The site to be covered on this target, a PPOX class F420-dependent enzyme from a gammaproteobacterium, mixes aromatic rings with basic side chains and backbone polar groups. A binder must bury the rings without leaving their polar neighbors unpaired. All structures here are computed, and every outcome is assessed from those models rather than measured.

Target sequence: MLLPNEKYLSLRTFRKSGAGVDTPVWFASDYNKKLYIFSAGNAGKIKRLRNSSKSEVTRCDFKGGSLGKWLNCQAFLVEDPAEAERAHSLLISKYGWSMLLTDILSKITGRFPRRIYIRVEL

Starting minibinder: SLLEKLWKARSDVEDILAEIYNIEDADDYKDLREAKKILFKIYKVLDKLVKKLEKKLGYHHHH

The two are predicted to dock like this:
């Protein structure tokens, strides 16, 4: 699998209608067939993942373009604090202080949704 | 080096833009629309400078 070398993924989650919703996300590999995604916790995304873990991922650029081939996967909201801490450590290792910048932007604008971690099982 | 600083700056701007594009209704918020526009312009300038300097120094990017 070539995904660990990519900077961003497009995560496709599904509405009850079956329609996909694609968003670019930050991710880090645990090198054990799992990916951890750091994402905006939009109410729609949370609802979709609670309704169905069926998901798809592919590589993308920061705009969600330059797509590769879609891979079927299962995606789950990370709710265990210990797992969230492990995910955080992996993502900090990959994105560094860019994660601090997103916190600053959230505070300045007051409109960024809270952040969530998502576990992707390929 | 200047090239290394430009790579880092471009990468950081990409990270912020990816976060904005991750927000499904970002275009409904004036502040996020403006930030996306300004940051994309900055990205374009940084990317252009990086590519010019890489060409001048004989740099080759591999995936």
């Amino acid at each position: 699998m070539l995904l660990p070398n990519e900077k961003y993924l497009s995560l496709r989650t599904f509405r009850k209608s079956g329609a996909g919703v694609d968003t670019p996300v930050w991710f880090a590999s645990d090198y054990n067939k799992k990916l951890y995604i750091f994402s905006a916790g939009n109410a729609g995304k949370i609802k979709r993942l609670r309704n169905s873990s069926k998901s798809e991922v592919t590589r993308c650029d920061f705009k969600g373009g330059s797509l590769g081939k879609w891979l079927n996967c299962q995606a789950f909201l990370v709710e265990d604090p210990a797992e969230a801490e492990r995910a955080h450590s992996l993502l900090i290792s990959k994105y560094g202080w860019s994660m601090l910048l997103t916190d600053i932007l959230s505070k300045i604008t007051g409109r960024f949704p809270r952040r969530i971690y998502i576990r992707v099982e390929l | 080096s200047l090239l290394e600083k430009l790579w880092k700056a471009r990468s950081d701007v990409e990270d912020i833009l990816a976060e904005i594009y991750n927000i499904e209704d970002a275009d409904d918020y004036k502040d996020l629309r403006e930030a996306k526009k300004i940051l994309f312009k900055i990205y374009k300038v940084l990317d252009k400078l990086v590519k010019k300097l890489e060409k001048k120094l004989g740099y080759h990017h591999h995936h």

The binder's first helix lies along the site, with further contacts from the following loop and second helix. Each mutant is made from, and compared with, the best design so far, called the current lead.

## Mutant 1

With E19Q, predicted binding is weaker. Binder Glu19 rests against target Thr102, whereas the mutant cannot be placed with confidence, so the contacts do not explain the loss. The starting design remains the current lead.

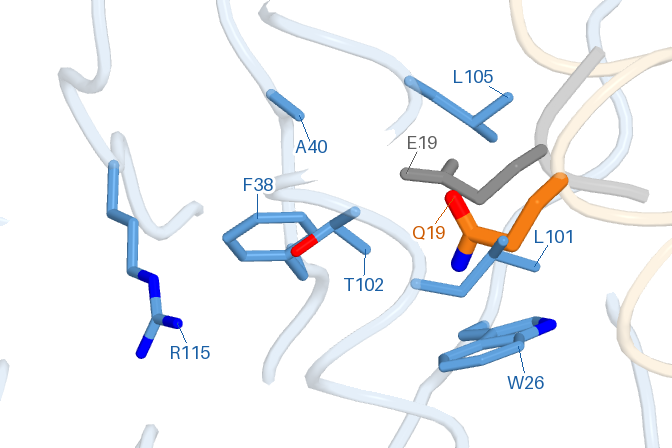
E19Q near target Trp26, Phe38 and Thr102, with the old side chain gray, the new one orange and target residues blue. The close-ups each come from a single predicted structure, whose polar contacts are dashed; the text counts only contacts that most of the models share.

## Mutant 2

D12F and I16Q together are expected to enhance affinity. Binder position 12 trades a hydrogen bond to target Ser98 for packing against Trp97, Ser98 and Leu101. Binder Gln16, replacing a scarcely engaged isoleucine, now bonds to that serine. The pair plausibly covers a hydrophobic patch while keeping its hydroxyl satisfied, and both edits are carried forward.

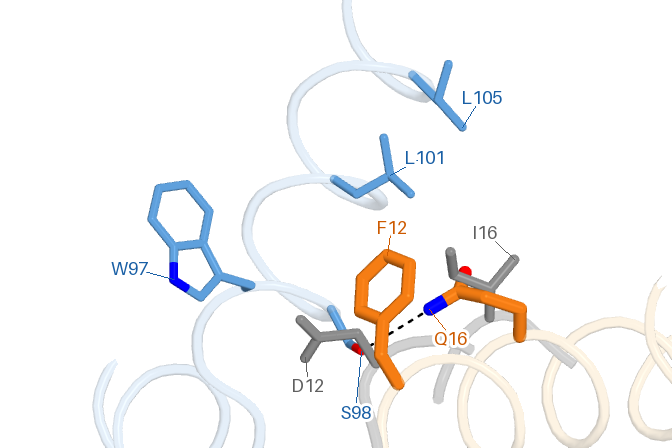
D12F and I16Q beside target Trp97, Ser98 and Leu101.

## Mutant 3

Combining E14T and D15P makes predicted binding much weaker, with no reliable pose. In the current lead, Glu14 and Asp15 form salt bridges with target Lys7 and hydrogen bonds with Tyr8. Both charges are removed, and proline may also distort the helix.

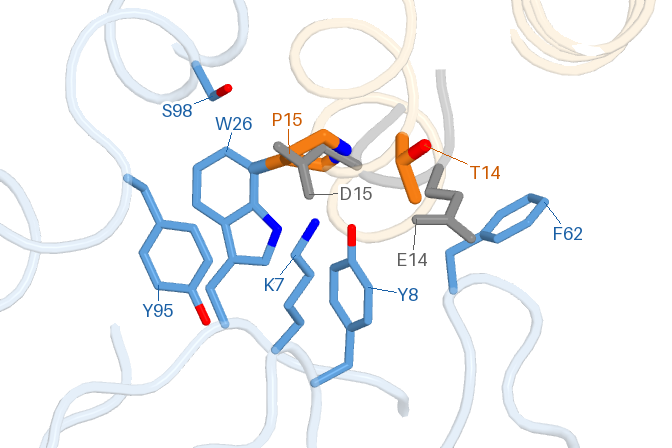
E14T and D15P near target Lys7, Tyr8 and Trp26.

## Mutant 4

The Y21V, N22Y, E24D mutant is expected to be a far weaker binder, and its placement is uncertain. Binder Tyr21 had packed against target Pro24, Phe62 and Lys63, Asn22 had bonded to Pro24 and Lys45, and Glu24 had paired with Arg48. No one edit can be blamed.

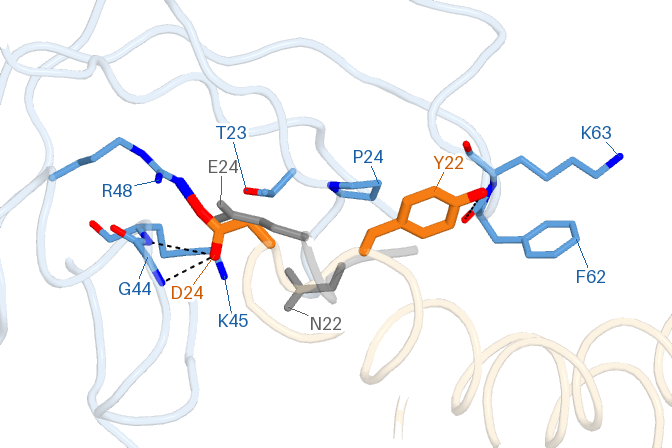
N22Y and E24D near target Pro24, Lys45 and Arg48.

## Mutant 5

With E14L and Y43F, the modelled interface deteriorates sharply, leaving no trustworthy pose. Binder Phe43 retains a ring that could meet target Phe62, but Leu14 cannot pair with target Lys7. The lost charge is the likelier cause, although it is not isolated here.

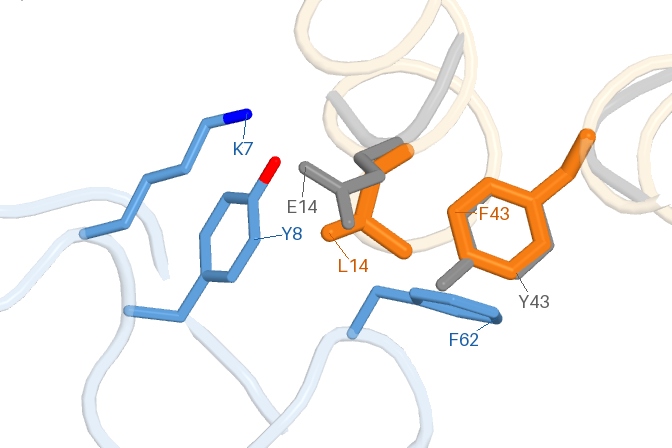
E14L and Y43F near target Lys7, Tyr8 and Phe62, with the mutant laid onto the earlier pose.

## Mutant 6

E24Y alone is expected to reduce affinity greatly, and no convincing pose emerges. Binder Glu24 had formed a salt bridge with target Arg48 and a hydrogen bond to the Lys45 backbone. This basic corner appears to suit a carboxylate better than a bulky neutral ring.

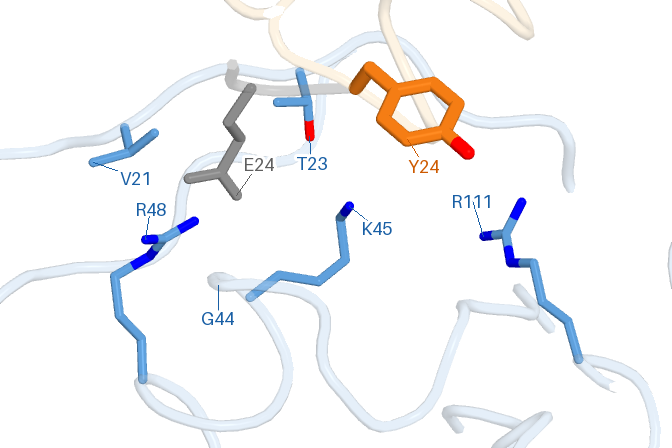
E24Y near target Lys45 and Arg48, with the mutant laid onto the earlier pose.

## Mutant 7

For E14Q, N22H and E24Y, predicted binding is far weaker and the pose is unresolved. The binder loses the acids that pair with target Lys7 and Arg48. Since E24Y is damaging by itself, little can be inferred about the other two edits.

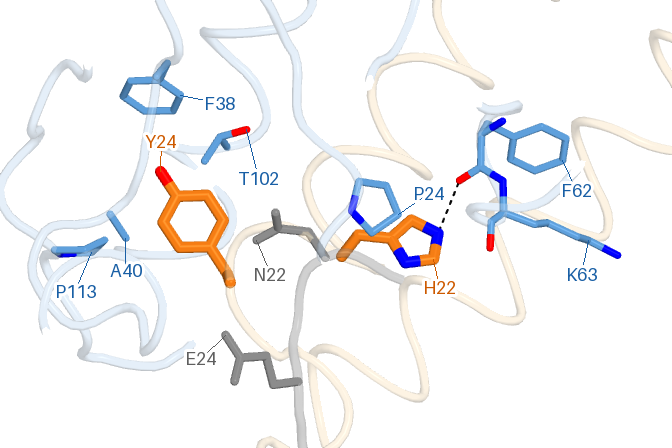
N22H and E24Y with target Pro24, Phe38 and Phe62.

## Mutant 8

N22S improves the modelled interface greatly. Binder Asn22 had hydrogen-bonded to target Lys45 and the Pro24 backbone. Ser22 bonds to target Ser39 and, through its own backbone, to Lys45. Binder Glu24 gains a salt bridge to that lysine, and Glu19 meets target Ala40. The smaller side chain may let the helix seat better. This mutant becomes the current lead.

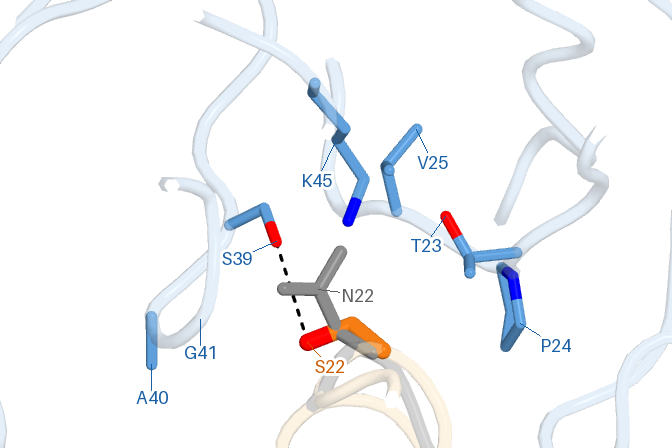
N22S among target Pro24, Ser39 and Lys45.

## Mutant 9

A18V, E19Q and I23M yield what is expected to be a stronger binder. Binder Val18 extends alanine's contacts with target Tyr8 and Phe62 to Pro24, Val25 and Trp26, probably filling spare room. Where glutamate only met target Ala40, Gln19 packs against Trp26 and Phe38 and bonds to the Phe38 and Ala40 backbone. Binder Met23 settles on target Gly41, which isoleucine merely grazed.

All three edits are kept, and credit cannot be divided. E19Q was unfavorable alone in the starting design, so its effect may depend on its neighbors.

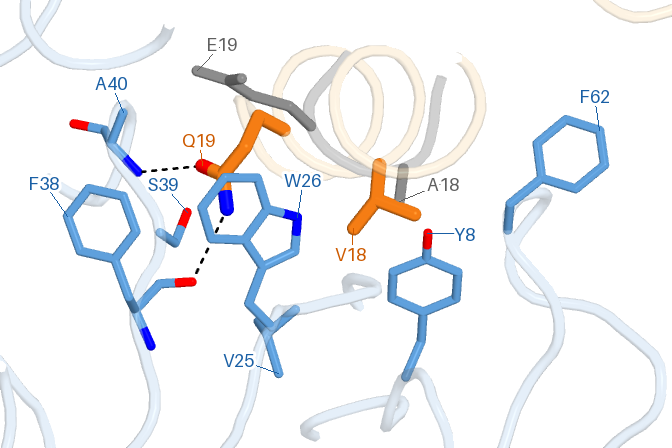
A18V and E19Q with target Tyr8, Trp26, Phe38 and Ala40.

## Mutant 10

Q16I, L17I and S22Y are expected to reduce affinity substantially. Binder Ile16 touches target Leu101 but gives up the bond to Ser98, while position 17 still meets target Phe62. Binder Tyr22 loses serine's hydrogen bonds and reaches target Phe62 and Lys63, which binder Tyr21 no longer contacts. The new ring may displace its neighbor.

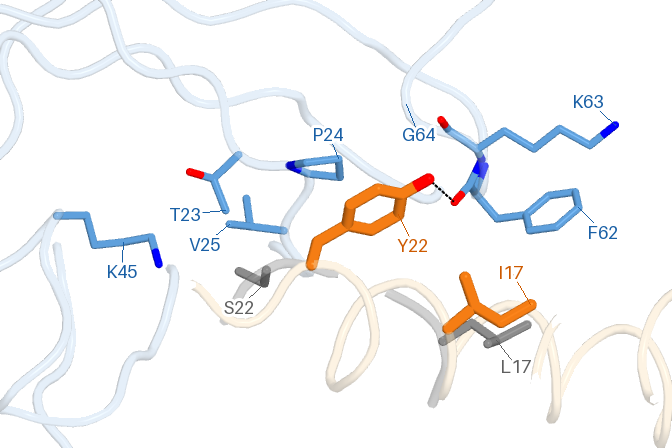
S22Y and L17I near target Pro24, Phe62 and Lys63.

## Mutant 11

Predicted binding is weaker with E14R. Binder Arg14 still packs against target Tyr8 and Phe62, but the salt bridge to Lys7 is gone. Packing alone seems insufficient here, consistent with the earlier mutants that removed this acid.

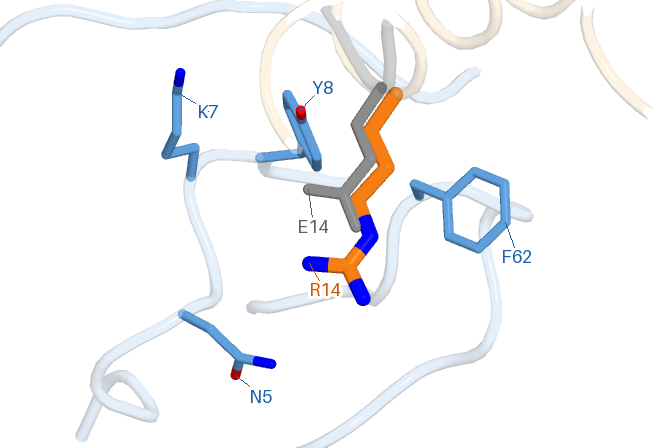
E14R beside target Lys7, Tyr8 and Phe62.

## Mutant 12

On introducing S22N, the modelled interface deteriorates markedly. Binder Asn22 keeps the bonds to target Lys45 but loses those to Pro24 and Ser39. It bonds instead to the target Phe38 backbone, while binder Gln19 loses its bonds to Phe38 and Ala40. The larger amide apparently disrupts a network that serine fits.

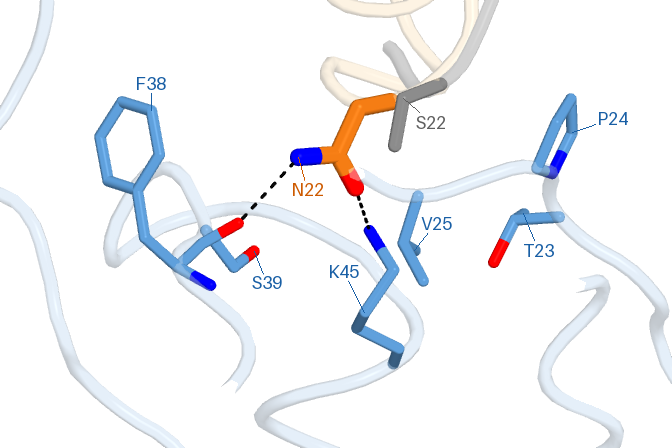
S22N among target Pro24, Phe38, Ser39 and Lys45.

## Mutant 13

L17M, Q19V and E24L give much weaker predicted binding. Binder Met17 preserves contact with target Phe62, but Val19 retains only target Trp26 and lacks an amide to bond to the backbone. Binder Leu24 finds no stable partner. Binder Asp25 takes over the salt bridge to target Arg48, apparently without making up for these losses.

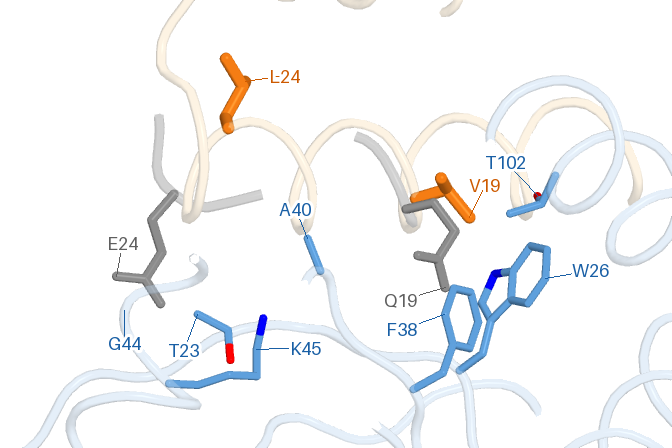
Q19V and E24L near target Trp26, Phe38 and Lys45.

## Mutant 14

The S22Y, M23W mutant is expected to be a weaker binder. Binder Tyr22 swaps serine's network for packing against target Phe38, Ser39, Ala40 and Arg115, with new hydrogen bonds from its own backbone. Binder Trp23 leaves target Gly41 and makes only glancing contacts, and Gln19 loses its bonds to the target backbone. Added bulk seems a poor exchange for the earlier fit.

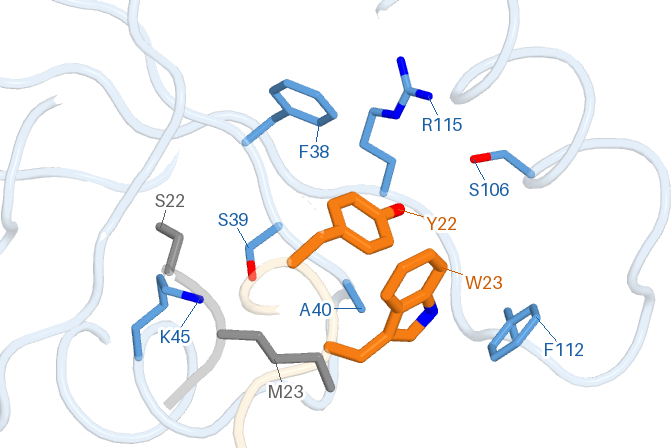
S22Y and M23W near target Phe38, Ser39 and Ala40, with the old binder laid onto the new pose.

## Mutant 15

Y29R is expected to reduce affinity. Binder Tyr29 only brushes target Arg111, whereas Arg29 puts a like charge beside it, suggesting repulsion. Binder Gln19 and Ser22 also lose hydrogen bonds to the target.

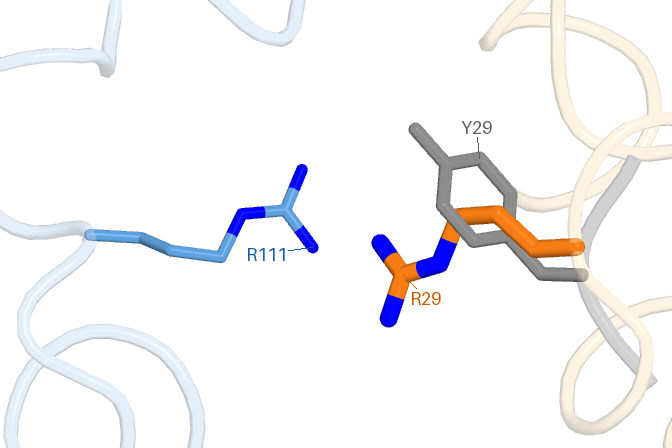
Y29R beside target Arg111.

## Mutant 16

F12L leaves predicted binding essentially unchanged. Binder Leu12 still packs against target Trp97 and Ser98, though no longer Leu101, and binder Gln16 shifts its bonding to target Thr102 and the Ser98 backbone. An aromatic ring seems dispensable here, but the current lead keeps Phe12.

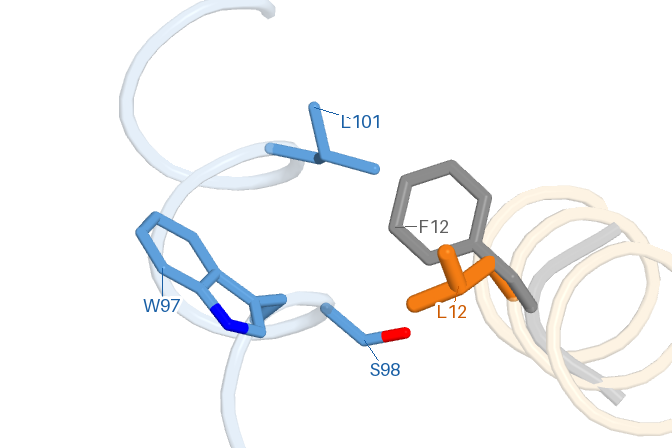
F12L beside target Trp97, Ser98 and Leu101.

## What the target wants

The best design is mutant 9, carrying D12F, I16Q, A18V, E19Q, N22S and I23M. Its interface is modelled with confidence, and its predicted binding is much stronger than that of the starting design.

Final sequence: SLLEKLWKARSFVEDQLVQIYSMEDADDYKDLREAKKILFKIYKVLDKLVKKLEKKLGYHHHH

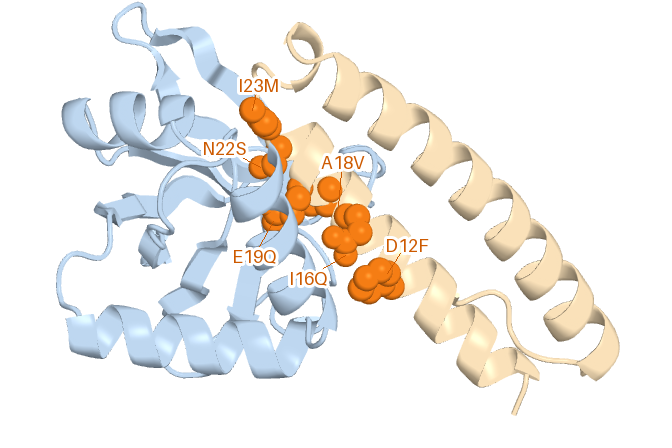
The final complex, with the target pale blue, the binder pale orange and side chains that differ from the start as orange spheres.

The predictions favor acids at both ends of the interface, with binder Glu14 facing target Lys7 and Glu24 facing target Arg48. Between them, binder Asp15 bonds to target Tyr8 and Ser98, and the small polar Ser22 fits beside target Pro24, Ser39 and Lys45. Either phenylalanine or leucine at binder position 12 can cover target Trp97.

Binder Val18 against target Tyr8 and Trp26, Met23 on Gly41, and the amides of Gln16 and Gln19 are favored only as parts of combined edits. Binder Leu17, Tyr21, Phe40 and Tyr43 supply hydrophobic packing around target Phe62, though none is tested alone.

The models argue against removing the acids at binder positions 14 and 24, enlarging Ser22, placing proline at position 15 within the helix, or setting a positive charge next to target Arg111.